The target is a YbgC/FadM family acyl-CoA thioesterase from Pseudomonadota.

Target sequence: MPIRVYYEDTDLSGVVYHANYLRFMERARTEFFRLAGVTKMADLESEEPTAWAIREVRASYLKPARVDDTLTVKTTLVAISGARIEAVQKIYAGDNLLMEGWIQACIITLKGQPRRLPQSLRDLLTPFLVETDT

Starting nanobody, numbered sequentially along the chain: QVQLQESGGGLVQPGGSLRLSCAASGDISSIDSMGWYRQSPGKQRELVATISSDNYPLHVYSVKGRFTISRENAKNAWYLQMNSLKPEDTGVYYCHALLYSGGESWGQGTQVTVSS

All structures here are models, and every effect on binding is computed, not measured.

## Design 1: L99D

The starting nanobody is the first reference. Its L99, in CDR3, makes no lasting contact with the target. What does L99D do?

Result: Predicted binding is reduced. D99 also stays clear of the target, so the contacts do not explain the loss.

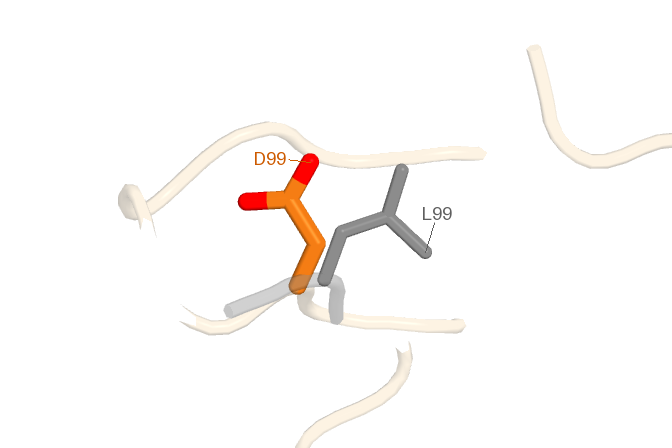
L99D, with no target residue near enough to draw; close-ups show old side chains in gray, new ones in orange and target residues in blue. Throughout, dashed lines are the polar contacts of just the one model drawn; a bond that most other predictions lack is treated as absent in the text.

## Design 2: S52R and L58V

In CDR2, S52 rests against target L35, while L58 meets target F32, L35, A36 and F128. How do S52R and L58V fare together?

Result: The predicted effect is strongly negative, and no reliable binding pose emerges. Arginine may crowd L35, or valine may fall short of the hydrophobic patch.

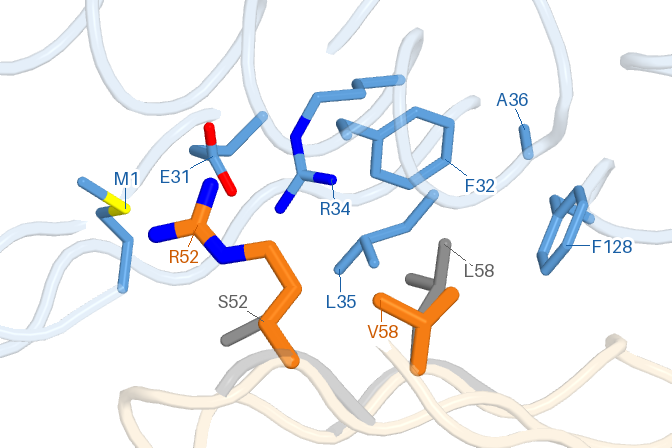
S52R and L58V laid onto the reference pose, near target F32, L35 and F128.

## Design 3: L58W

What if L58W alone puts a larger side chain where leucine meets that patch?

Result: The mutation is predicted to impair binding severely. The pose becomes uncertain, perhaps because tryptophan is too bulky for a space that suits leucine.

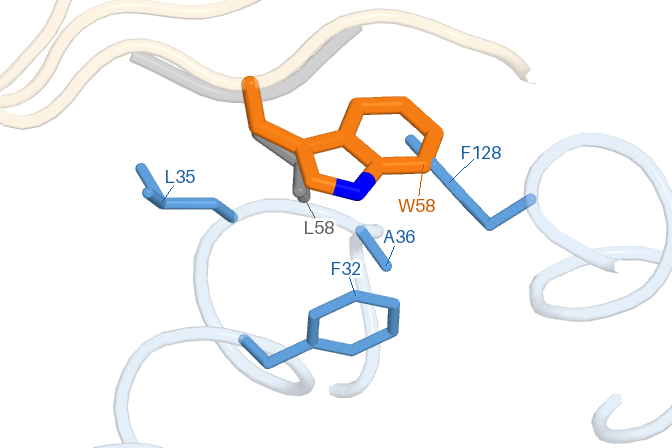
L58W laid onto the reference pose, beside target F32, L35, A36 and F128.

## Design 4: Y56I

Y56 in CDR2 lies against target M1, E31 and L35. What follows from Y56I?

Result: Predicted binding is sharply reduced, with no dependable pose. Isoleucine is hydrophobic, but probably cannot cover the same surface as the broad tyrosine ring.

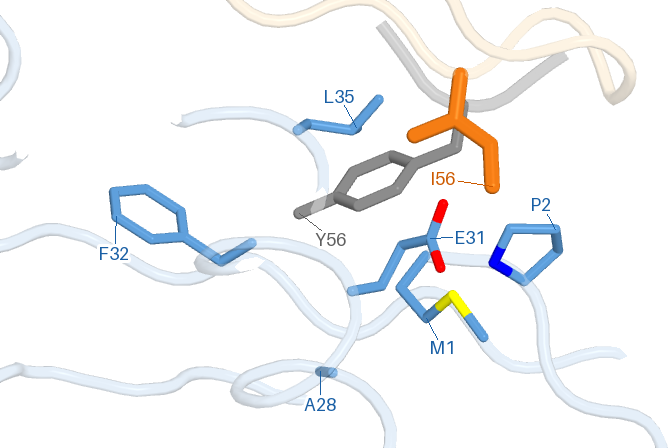
Y56I near target M1, P2, E31 and L35.

## Design 5: Y56R

Y56R puts a positive charge at the same site, where tyrosine touches the target's acidic E31. How does it compare?

Result: It is predicted to be highly damaging, and the placement is again unreliable. Any attraction to E31 apparently cannot replace the ring's packing.

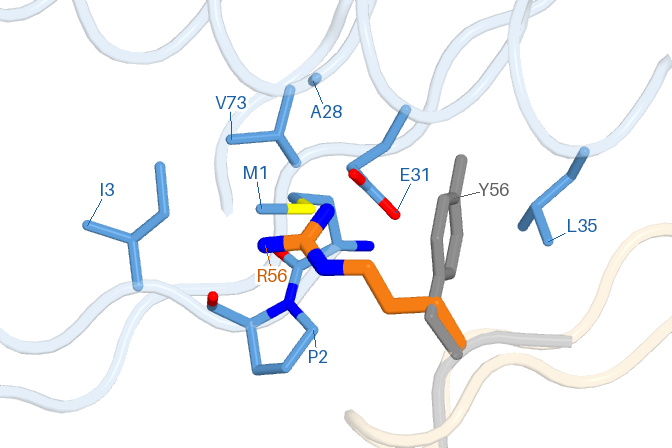
Y56R laid onto the reference pose, near target M1, E31 and L35.

## Design 6: Y56H and L58F

Y56 and L58 both touch target L35. What happens when Y56H and L58F give them different aromatic side chains?

Result: The predicted effect is negative, and the pose is uncertain. Aromatic character alone seems insufficient, though either mutation could be responsible.

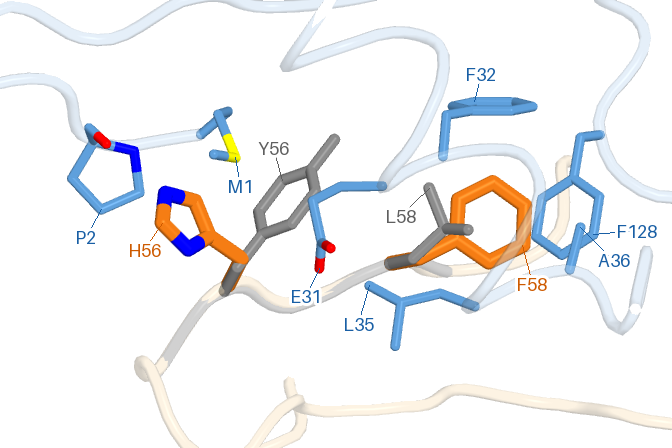
Y56H and L58F laid onto the reference pose, near target E31, F32, L35 and F128.

## Design 7: L98K

L98 in CDR3 has no persistent contact with the target. What is the effect of L98K?

Result: L98K is predicted to improve binding and joins the reference. K98 only grazes target R34, and both are positively charged, so this contact does not account for the gain.

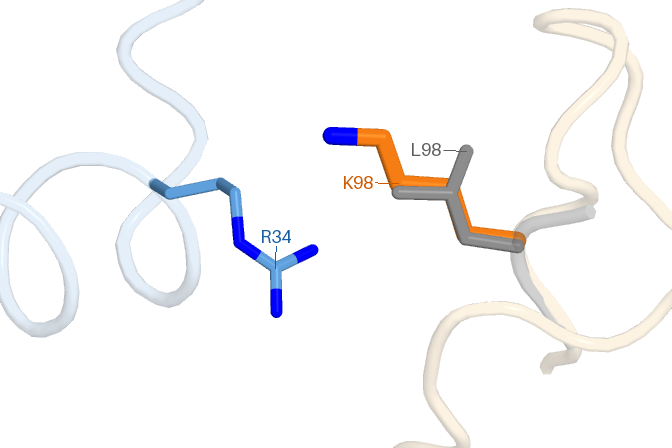
L98K beside target R34.

## Design 8: S33Y

S33 in CDR1 just brushes target L35. How does S33Y change things?

Result: Predicted binding is improved, and the reference now carries L98K and S33Y. Y33 settles against L35, and binder T50 gains a hydrogen bond to the L35 backbone. The ring probably buries hydrophobic surface that serine left exposed.

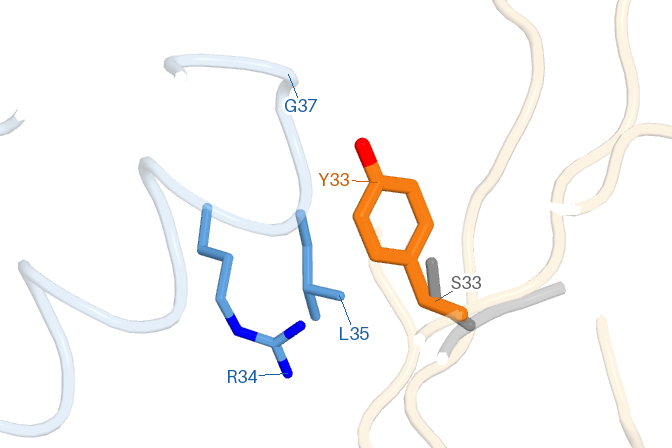
S33Y near target R34, L35 and G37.

## Design 9: D32W

D32 in CDR1 forms a salt bridge with target R34. What does D32W bring?

Result: The predicted effect is strongly negative. W32 lies against R34, but this packing seems a poor substitute for paired charges.

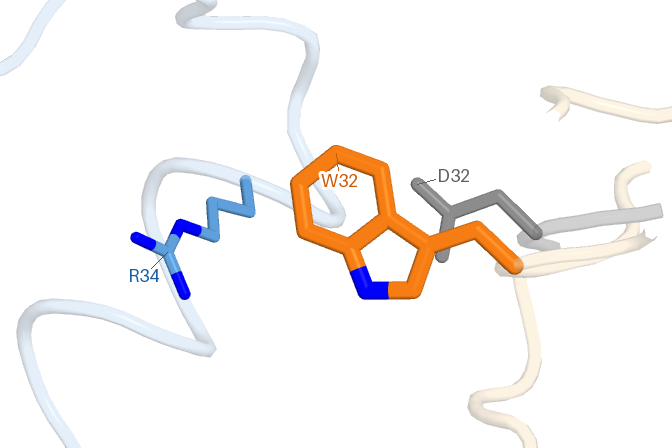
D32W beside target R34.

## Design 10: D32N and S52Q

D32 pairs with target R34, and S52 touches target L35. How do the amides introduced by D32N and S52Q perform?

Result: The pair is predicted to impair binding greatly, leaving no trustworthy pose. Asparagine lacks the charge for a salt bridge and glutamine may crowd L35, but their effects cannot be separated.

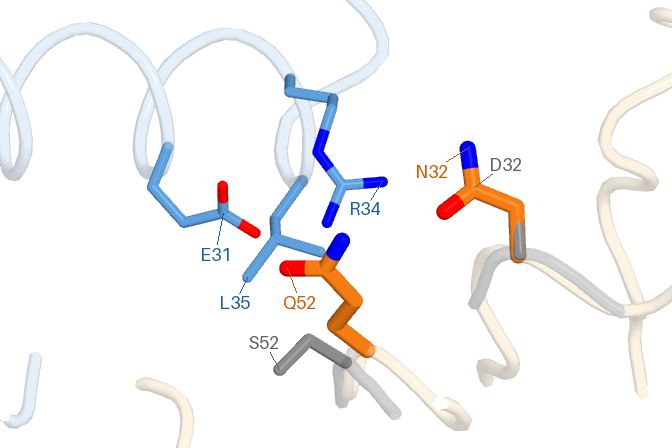
D32N and S52Q laid onto the reference pose, near target E31, R34 and L35.

## Design 11: D32T

What if D32T gives target R34 a small, hydroxyl-bearing partner in place of aspartate?

Result: Predicted binding is greatly reduced. T32 makes no stable target contact, and binder S52 loses touch with target L35. A new hydrogen bond from binder Y33 to target E31 apparently cannot compensate.

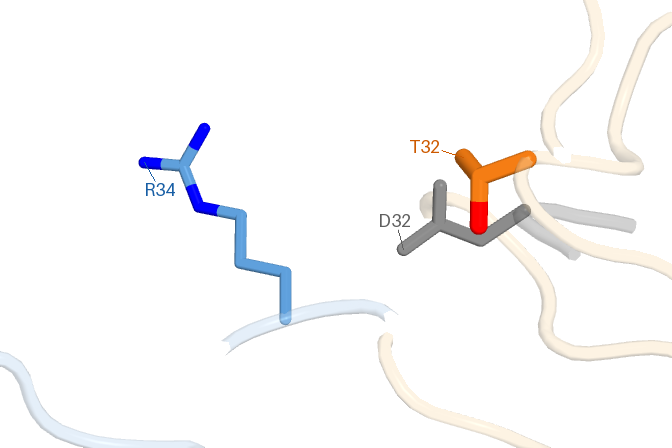
D32T near target R34.

## Design 12: D32Q

D32Q replaces the same salt-bridging aspartate with a longer, neutral amide. How does it fare?

Result: It is predicted to be damaging, though less so than D32W or D32T. Q32 only skims target R34, again suggesting that the negative charge matters.

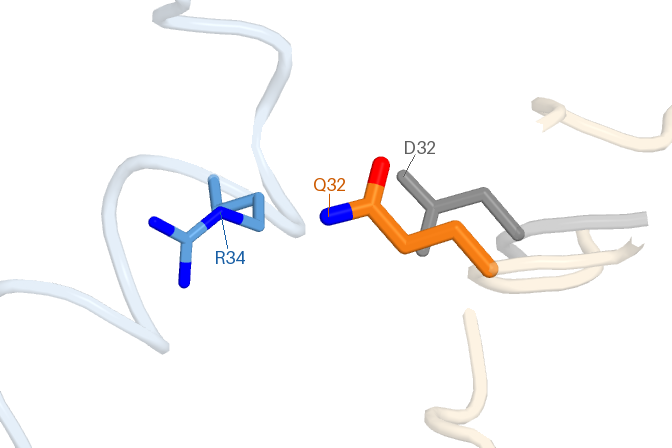
D32Q beside target R34.

## Design 13: D32E and Y56I

D32E lengthens the acid paired with target R34, and Y56I removes the ring against target M1, E31 and L35. What is their joint effect?

Result: The combination is predicted to impair binding. E32 keeps the salt bridge, but I56 touches only target M1 and P2, and binder S52 loses target L35. Design 4 makes Y56I the likelier cause, although D32E is never tested alone.

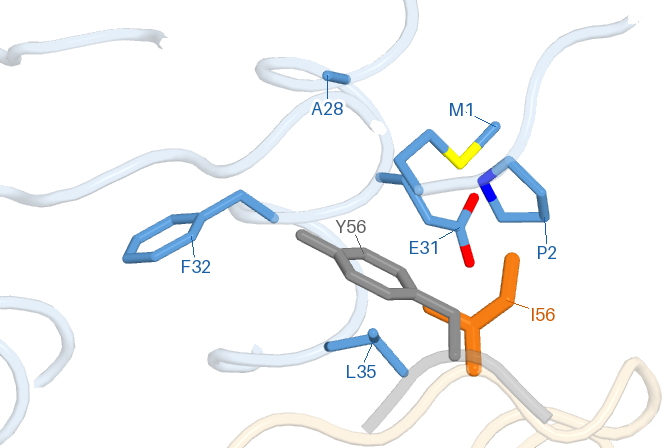
The Y56I mutation of this pair, near target M1, P2, E31 and L35.

## Design 14: T50I

T50 in CDR2 touches target L35 and hydrogen-bonds to its backbone. What does T50I do?

Result: Predicted binding is essentially unchanged, and the reference keeps T50. I50 retains the packing without the hydrogen bond, so that bond may be dispensable or offset by the extra hydrophobic surface.

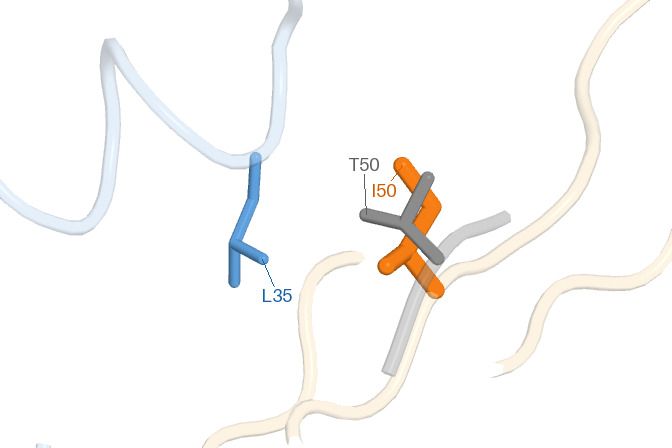
T50I beside target L35.

## Design 15: T50S

T50S keeps the hydroxyl that bonds to target L35 and removes a methyl group. What is the outcome?

Result: It is predicted to be tolerated, with no clear gain, so T50 stays. S50 preserves both the hydrogen bond and the packing, suggesting that the methyl contributes little.

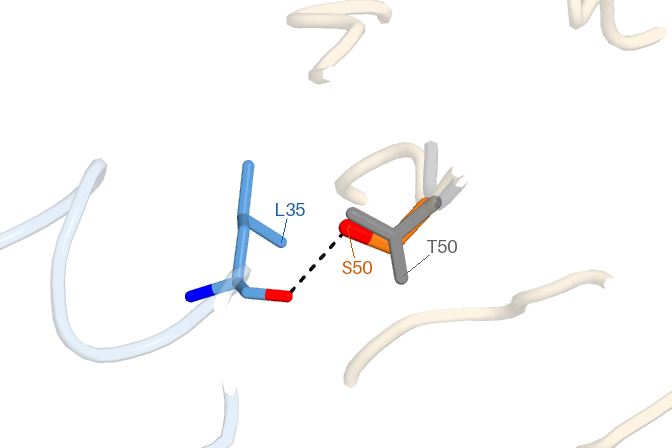
T50S beside target L35.

## Design 16: D54Y and P57I

Neither D54 nor P57 in CDR2 makes sustained contact with the target. What comes of D54Y with P57I?

Result: The pair is predicted to be advantageous, and both enter the reference. Y54 lies against target P2 and E31 and hydrogen-bonds to E31, while I57 stays off the target. The new tyrosine contacts are a plausible cause, but replacing proline could also reshape the loop, so neither mutation earns sole credit.

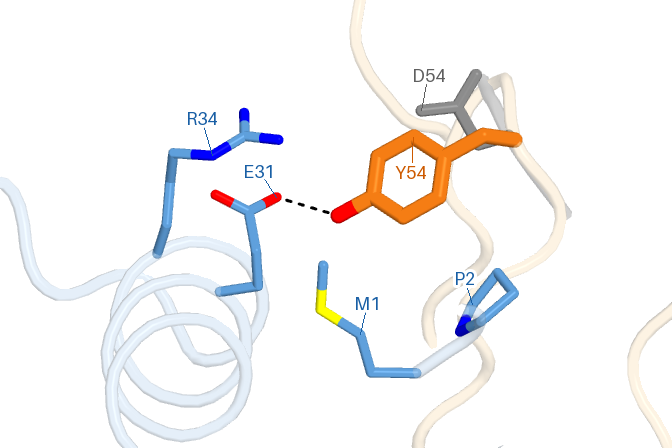
D54Y near target M1, P2, E31 and R34.

## The final design

Design 16 is the best overall, carrying S33Y, D54Y, P57I and L98K. Its predicted binding is greatly improved over the start, with moderate confidence in the modeled interface.

Final sequence: QVQLQESGGGLVQPGGSLRLSCAASGDISSIDYMGWYRQSPGKQRELVATISSYNYILHVYSVKGRFTISRENAKNAWYLQMNSLKPEDTGVYYCHAKLYSGGESWGQGTQVTVSS

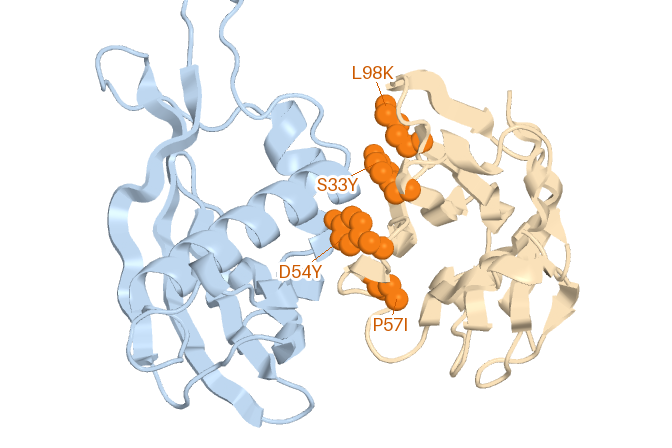
The final complex, with the target in pale blue, the binder in pale orange and the mutated side chains as orange spheres.

## What this target wants

The predictions favor a binder that covers the target helix bearing E31, F32, R34 and L35. Target L35 is the hub, surrounded by binder Y33, T50, S52, Y56 and L58. Tyrosine is preferred at 56 and leucine at 58, and tyrosine does better than serine at 33. Position 50 accepts threonine, serine or isoleucine. Serine is the cautious choice at 52, where larger residues fare poorly but are tested only alongside other mutations.

Target R34 calls for a negative charge at binder position 32, with aspartate best supported. Y54 extends the interface across target P2 and E31, although its predicted benefit is known only together with I57. In CDR3, lysine is favored at 98 and aspartate disfavored at 99, for reasons the contacts do not reveal.

Binder framework residues L47, V60 and Y61 cover the target's P127 to E131 stretch, with a backbone hydrogen bond between Y61 and target P127. They are never mutated, so their preferences remain untested.

Above all, the predictions argue against neutralizing binder position 32, replacing Y56 with isoleucine or arginine, or placing tryptophan at 58.